Client: The target is excinuclease ABC subunit C from the Parcubacteria group: MWWGGGIIEIFTYIIQSLNNETFYTGISNSPSKRVTEHNRGKLSYTAVRRPWKLVYKKRHNSYGEVRKHEKLLKKKNKKYKKYLAEKWAASSVG

The starting antibody Fv, numbered sequentially along each chain, is: VH: EVKLLESGPGLVAPSESLSITCTISGFSLTDYGVSWIRQPPGKGLEWLGVIYSLGFEDFNSLFKSRLSITRDNSKSQVFLEMDSLQTDDTAMYYCAKLLRPNAMDYWGQGTSVTVSS VL: EIVMTQSPKFMSTSIGDRVNITCKATQNILYDLTWYQQKPGQSPQALIFLASYRFTGVPARFTGSGSGTDFTLTINNVKSEDLADYFCLQDNRAPYTFGSGTKLEIK

A model of the two together, with the target as the first chain:
């Protein structure tokens, strides 16, 4: 089976609850659409801590890379995710 | 109780520098960032910049060349400095606590700055 | 820069009325919109975060709706204490930008 010649756009992402500062890490080809789903309560796991804001995303060119990065992020503590969120926010214009 | 209080010079001559101090209580600067916003007379609000809880800074590109934001966590103070003021920099200047991240939940009362010869 | 177009600029209403104030963004900002109230002589106070979530202590007659580019603040059963300027803020991407404001007056 061959893979088509298209470019793979897949992201690791982190969302932060504005209710209790909890972070959630996931993978999506559209983090923006995924945040909307979380805020509509489509996943029971995230619904109880709505609302959520997208605070970090990173593009990857392969499914192997994105899974490796997601695994890494899920091992990181709350302070590290806060660091990523603030760093990402500080670089979003420039 | 979250409180922020701005303290500034009131009157500044054109081409001079502005320094404003934001003194906070009821939260720690190591937990929440602070943004600076201004409102020229009869005009809308303008976001100037931010210092985040971990010390990262970001600035509105319109002002970036003239702005500095620093803090002293031990004194619970955030400092705004702006160079080369002109008359159109006349405004009410506010500091505000970030709700995580980037929206403001609590604002100071503001300090008036007039740029006039 | 994301421009926030707010309307109306001025509104005169009666106690008990329903008021709608809109903000439109030039780009998709998801849900990253906050509504503020600024009463005469006071600093801004937060009303609604992430388009529809009320800040603690805000009366239920204030509701927010919308996503993407079109957002609405609704004030049901307007009261005399609602005399204020109302502003939206987008915080999707810097520079963070405010709507031009709506002055609400009570007849």
């Amino acid at each position: 089976m061959w893979w088509g010649g298209g470019i793979i756009e897949i992201f690791t992402y982190i969302i932060q609850s504005l209710n209790n500062e909890t972070f959630y890490t996931g993978i999506s080809n559209s983090p923006s659409k995924r945040v909307t789903e979380h805020n509509r309560g489509k996943l029971s796991y995230t619904a109880v801590r709505r609302p959520w804001k997208l605070v970090y995303k990173k593009r990857h060119n392969s499914y192997g890379e994105v899974r490796k990065h997601e695994k890494l992020l899920k091992k990181k503590n709350k302070k590290y995710k806060k660091y990523l969120a603030e760093k990402w926010a500080a670089s979003s214009v420039g | 109780e979250v409180k922020l209080l701005e303290s500034g010079p009131g009157l500044v001559a054109p081409s001079e520098s502005l320094s404003i101090t934001c003194t906070i209580s009821g939260f720690s600067l190591t937990d929440y960032g602070v943004s600076w916003i201004r409102q020229p007379p009869g005009k809308g609000l303008e976001w100037l910049g931010v210092i985040y809880s971990l010390g990262f800074e970001d600035f509105n590109s319109l002002f970036k060349s003239r702005l500095s934001i620093t803090r002293d966590n031990s004194k619970s103070q955030v400092f705004l400095e702006m160079d080369s003021l002109q008359t159109d920099d006349t405004a009410m200047y506010y500091c505000a606590k970030l709700l995580r991240p980037n929206a403001m939940d609590y604002w100071g009362q503001g300090t008036s700055v007039t740029v006039s010869s | 820069e994301i421009v926030m177009t707010q309307s109306p600029k001025f509104m005169s209403t009666s106690i008990g009325d329903r008021v709608n104030i809109t903000c439109k963004a030039t780009q998709n900002i998801l849900y990253d919109l906050t509504w503020y109230q600024q009463k005469p002589g006071q600093s801004p106070q937060a009303l609604i975060f992430l388009a529809s979530y009320r800040f603690t202590g805000v009366p239920a007659r204030f509701t927010g709706s919308g996503s993407g580019t079109d957002f609405t603040l609704t004030i049901n059963n307007v009261k005399s204490e609602d005399l204020a300027d109302y502003f939206c803020l987008q915080d999707n991407r810097a520079p963070y930008t405010f709507g031009s404001g709506t002055k609400l007056e009570i007849k």

Consultant: Every structure and binding effect here is computed rather than measured.

Client: Does the candidate with VH R100N + VL D32Y + VL Y53E bind less well than the starting design?

Consultant: Yes, it's predicted to bind less well, so the start remains the parent, the design we build on. In the parent, VH R100 forms a salt bridge with target E21, VL D32 forms another with target K53, and VL Y53 rests on target P51. Losing both charge pairs may be the cost, but the candidate can't be placed reliably.

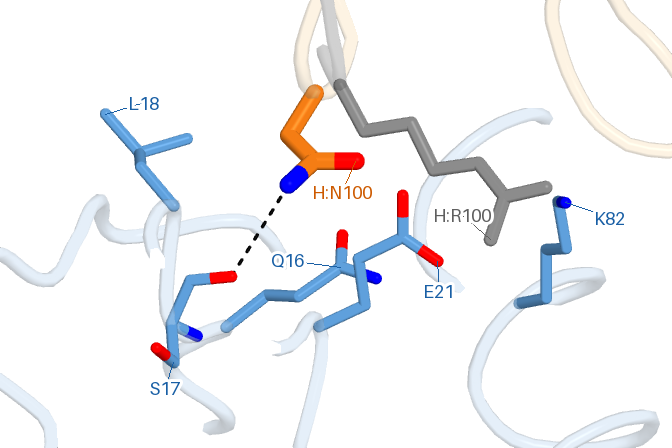
VH R100N near target Q16, S17, L18, E21 and K82, with the old side chain gray, the new one orange and target residues blue. Throughout, dashed lines are the polar contacts of just the one model drawn; a bond that most other predictions lack is treated as absent in the text.

Client: Is binding preserved with VH L54E?

Consultant: No, predicted binding is sharply reduced. This CDR-H2 leucine lies against target Y83 and E86, and its backbone hydrogen-bonds to E86. The new contacts are uncertain, but glutamate plausibly gives up hydrophobic packing and brings one negative charge beside another.

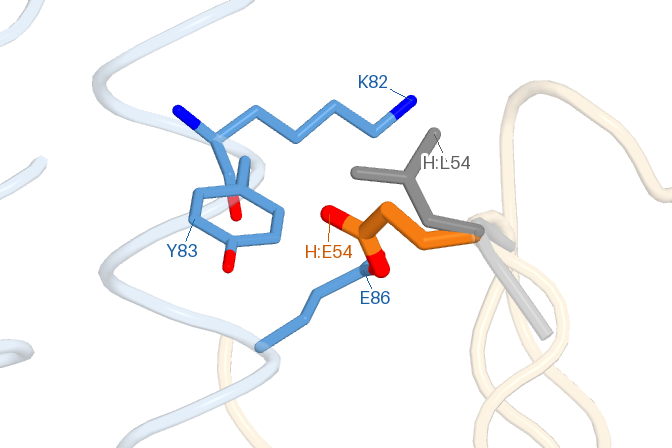
VH L54E overlaid on the parent's pose, with target K82, Y83 and E86.

Client: How would you characterise the impact of VH Y32L + VH F56T + VL Y53R on the bound state?

Consultant: It's predicted to be greatly destabilised. Three aromatic rings go: VH Y32 hydrogen-bonds to target E21, VH F56 covers target Y83, E86 and K87, and VL Y53 meets target P51. Threonine probably can't cover the helix as phenylalanine does, though no trustworthy pose emerges and no edit can be singled out.

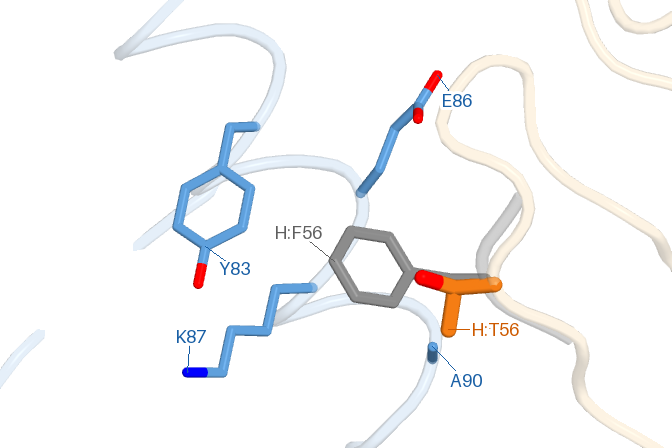
VH F56T overlaid on the parent's pose, with target Y83, E86, K87 and A90.

Client: Is VH A103I an upgrade?

Consultant: No, more of a predicted sidegrade, so the parent stays. This CDR-H3 alanine has no lasting target contact, whereas isoleucine reaches target L18. VH R100 and VL F49 also gain contacts, but VH P101 leaves target K53 and V55, and VL D91 loses its backbone hydrogen bond to that lysine. The gains and losses seem to cancel.

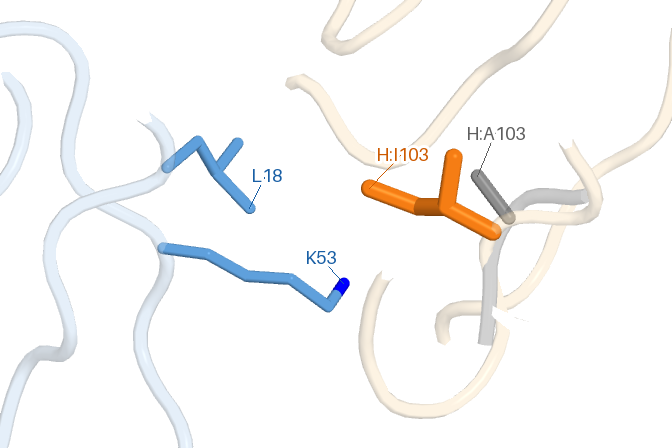
VH A103I with target L18 and K53.

Client: Rate VH Y32H: helps, hurts, or neutral?

Consultant: Neutral in the prediction, and it isn't adopted. The CDR-H1 tyrosine hydrogen-bonds to target E21, while the shorter histidine only grazes it. That suggests the bond contributes little.

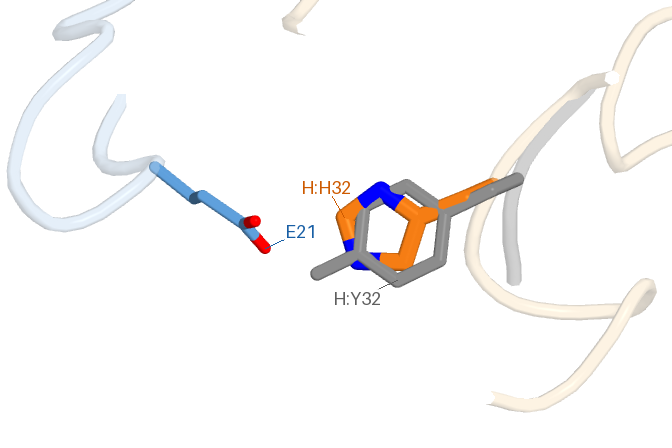
VH Y32H with target E21.

Client: Say whether VH F56Y + VL Y53N + VL P95S raises binding.

Consultant: It doesn't; it lowers predicted binding steeply. The edits add a hydroxyl to the ring lying on target Y83, E86 and K87, remove the ring on target P51, and replace a CDR-L3 proline that brushes target V93. Packing or loop shape could suffer, but without a dependable pose the cause stays open.

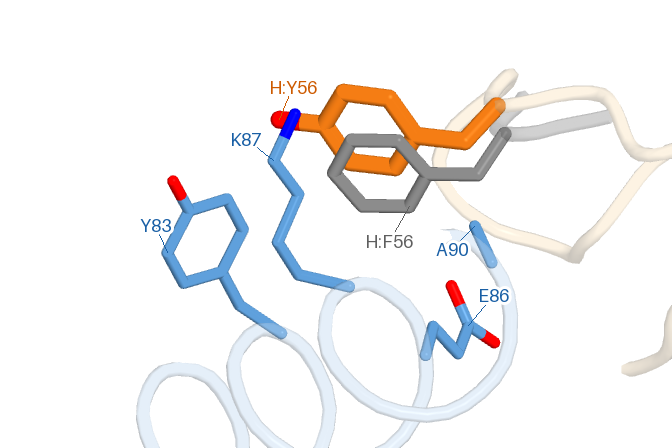
VH F56Y with target Y83, E86, K87 and A90.

Client: Does the candidate with VH Y32H + VH D58N + VL L30Y bind less well than the parent?

Consultant: No, it's predicted to bind better, and it becomes the parent. In CDR-H2, VH N58 keeps the aspartate's contact with target A90 and adds a hydrogen bond to the backbone of target A89. An amide can donate to a backbone carbonyl, which a carboxylate cannot. VL Y30 sits on target S32 as leucine does, and VH H32 has no persistent contact. The new bond is a plausible explanation, but this candidate doesn't isolate it.

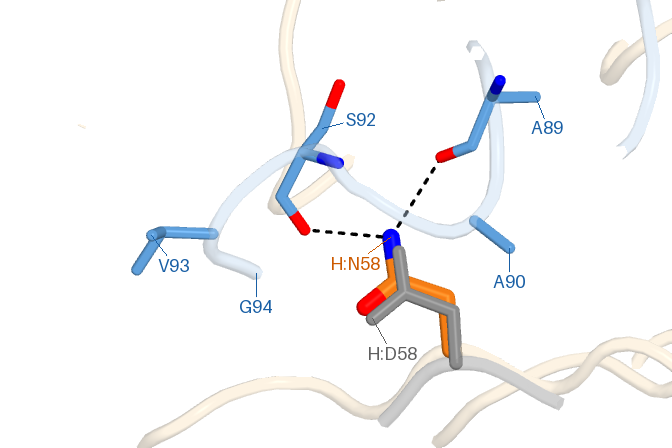
VH D58N with target A89, A90, S92, V93 and G94.

Client: Is binding preserved with VH L99E + VL Y30F + VL D91E?

Consultant: No, it's predicted to be reduced. VL D91 in CDR-L3 holds target K53 through a salt bridge and a backbone hydrogen bond, whereas glutamate hardly meets it. VL F30 still rests on target S32, and neither residue at VH 99 engages the target steadily. I suspect the longer acid fits the lysine poorly, although the other edits may contribute.

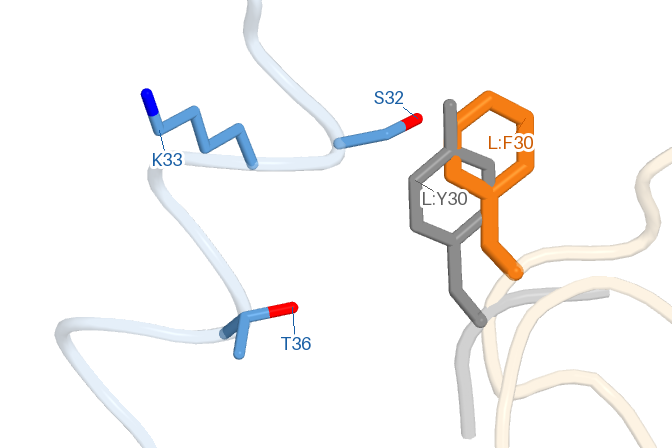
VL Y30F with target S32, K33 and T36.

Client: What is the impact of VL D32N on the bound state?

Consultant: The modelled bound state is about as stable, and the parent keeps its aspartate. The salt bridge from this CDR-L1 position to target K53 becomes a hydrogen bond. A neutral polar partner seems sufficient, perhaps because VL D91 still supplies a negative charge.

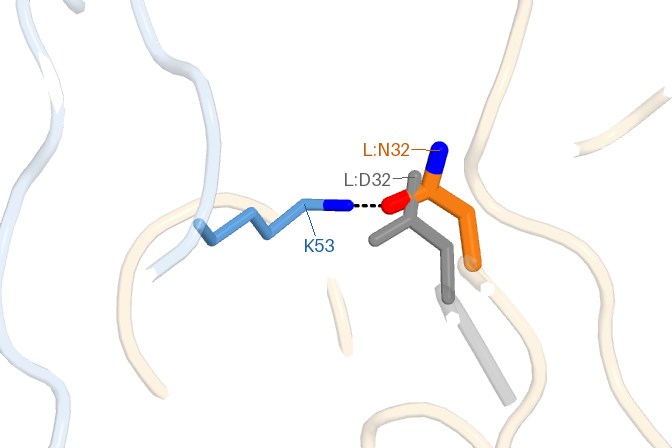
VL D32N with target K53.

Client: Is VH L54D + VH E57N + VH P101E an upgrade?

Consultant: No, a large predicted downgrade, with no reliable pose. In the parent, VH L54 lies on target Y83 and E86, VH E57 skims target A90, and VH P101 sits against target K53 and V55. An acid at VH 54 again accompanies a steep loss, consistent with repulsion from target E86, but removing the proline could also unsettle CDR-H3.

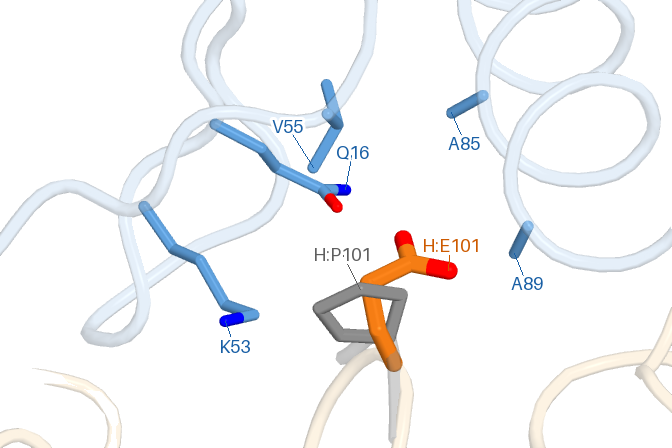
VH P101E overlaid on the parent's pose, with target Q16, K53, V55, A85 and A89.

Client: Rate VH N58I: helps, hurts, or neutral?

Consultant: It hurts predicted binding. Isoleucine keeps the contact with target A90, but its side chain can't hydrogen-bond to the backbone of target A89. VH S53 also loses its hydrogen bond to target K82. Packing alone appears to be a poor substitute here.

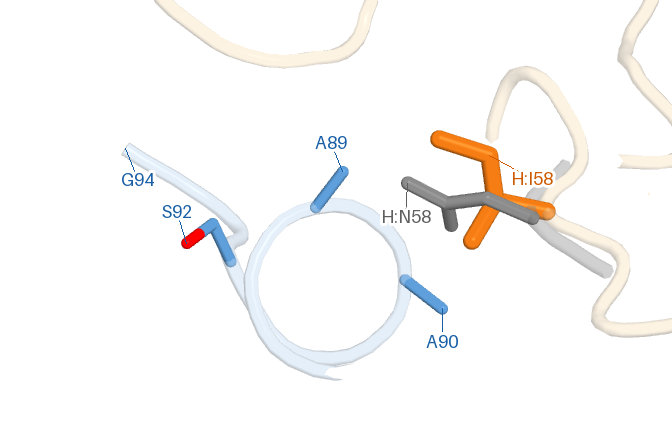
VH N58I with target A89, A90, S92 and G94.

Client: Say whether VH D31Y raises binding.

Consultant: It doesn't; computed binding is flat, and the parent stands. This CDR-H1 position hydrogen-bonds to target K82 through its backbone with either residue, which probably explains why such a different side chain is tolerated.

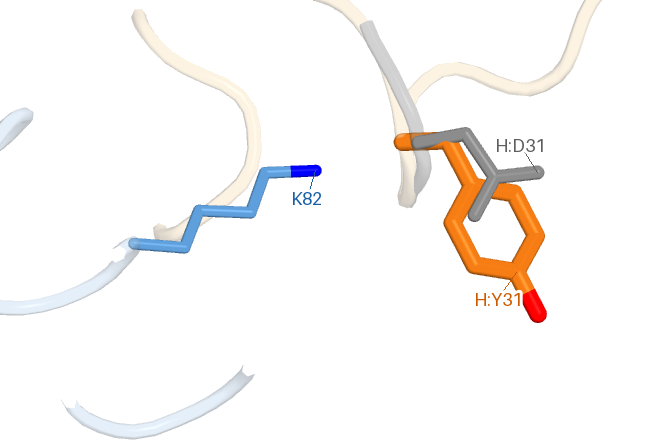
VH D31Y with target K82.

Client: Does the VH N58F candidate bind less well than the parent?

Consultant: Yes, less well by prediction. Like isoleucine, phenylalanine touches target A90 but forfeits the bond to target A89, and the bond from VH S53 to target K82 goes too. Two differently shaped hydrophobic residues behave alike, which points to the value of asparagine's amide.

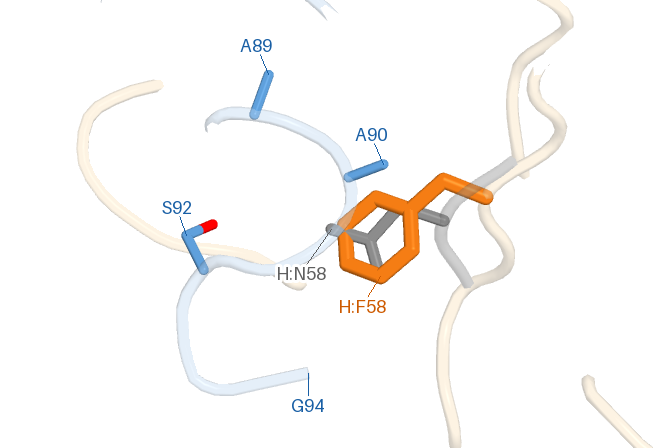
VH N58F with target A89, A90, S92 and G94.

Client: Is binding preserved with VH Y52E + VH S53Y + VL D91S?

Consultant: No, it's expected to be far weaker. In the parent, VH Y52 spans target E86, A89 and A90, VH S53 hydrogen-bonds to target K82 and E86, and VL D91 pairs with target K53. The candidate's placement is uncertain, but an acid near target E86, a bulky ring replacing serine and a missing salt bridge could each be costly.

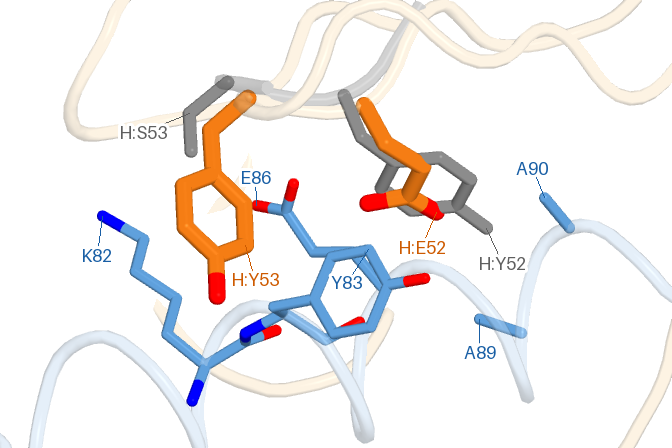
VH Y52E + VH S53Y overlaid on the parent's pose, with target K82, Y83, E86, A89 and A90.

Client: How would you characterise the impact of VH N102F on the bound state?

Consultant: It's predicted to be stabilised, and this candidate becomes the parent. The CDR-H3 asparagine only brushes target A89, while phenylalanine settles against target K53 and V55. VH P101 shifts from those two residues to target E86, VH L99 gains target L18, and VL L50 gains target K53. The ring likely suits the nonpolar surface of the valine and the lysine's hydrocarbon stem.

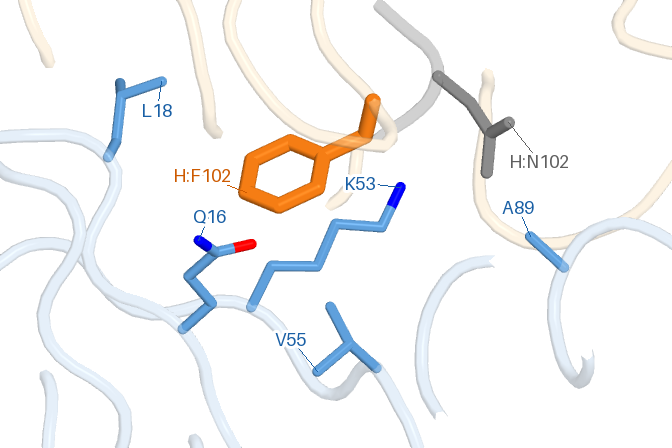
VH N102F with target Q16, L18, K53, V55 and A89.

Client: Is VH Y52F + VH A103I + VL A94S an upgrade?

Consultant: No, a major predicted downgrade. VH F52 retains the tyrosine's contacts with target E86, A89 and A90, and VL 94 stays marginal. VH I103 presses on target L18 and K53, where alanine only grazes L18. Meanwhile VH L99 and R100 lose contacts with that leucine, and VH P101 leaves target E86. Since VH A103I is neutral in the starting design, it may crowd the loop beside VH F102, though the other edits can't be cleared.

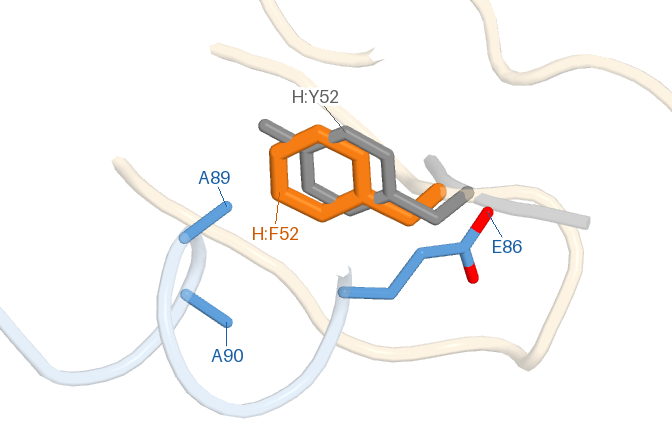
VH Y52F with target E86, A89 and A90.

Client: Which design comes out best overall?

Consultant: The one carrying VH Y32H + VH D58N + VH N102F + VL L30Y. It's predicted to bind far better than the start, with moderate confidence in the modelled interface: VH: EVKLLESGPGLVAPSESLSITCTISGFSLTDHGVSWIRQPPGKGLEWLGVIYSLGFENFNSLFKSRLSITRDNSKSQVFLEMDSLQTDDTAMYYCAKLLRPFAMDYWGQGTSVTVSS VL: EIVMTQSPKFMSTSIGDRVNITCKATQNIYYDLTWYQQKPGQSPQALIFLASYRFTGVPARFTGSGSGTDFTLTINNVKSEDLADYFCLQDNRAPYTFGSGTKLEIK

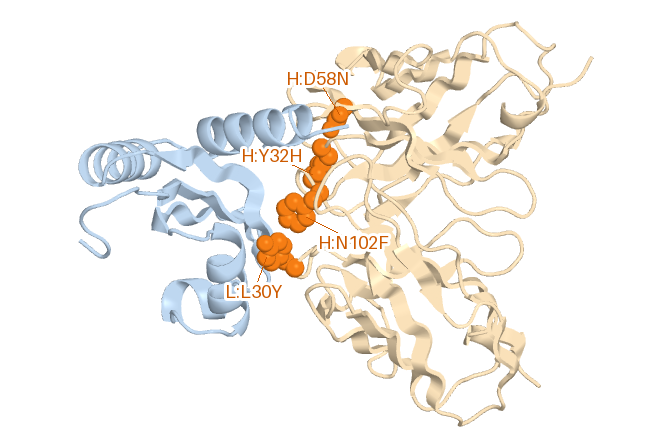
The final complex, with the target pale blue, the binder pale orange and side chains that differ from the start as orange spheres.

Client: What does this target want from a binder?

Consultant: The predictions favor two main contact areas. Along the target's helix from K82 to A90, CDR-H2 supplies aromatic or hydrophobic packing through VH Y52, L54 and F56, a small hydrogen-bonding residue in VH S53, and an amide at VH 58 for the backbone of target A89.

Around target K53, V55 and L18, they favor an aromatic ring at VH 102, aspartate at VL 91, and aspartate or asparagine at VL 32. VH L99, VH R100 and VL L50 add neighbouring contacts, and VL Y53 covers target P51. VH 31 and 32 look more forgiving.

They argue against an acid at VH 54 and hydrophobic replacements at VH 58. Less certainly, because those edits come in combinations, they also discourage changing VH F56, lengthening or removing the acid at VL 91, and adding bulk at VH 103 beside VH F102.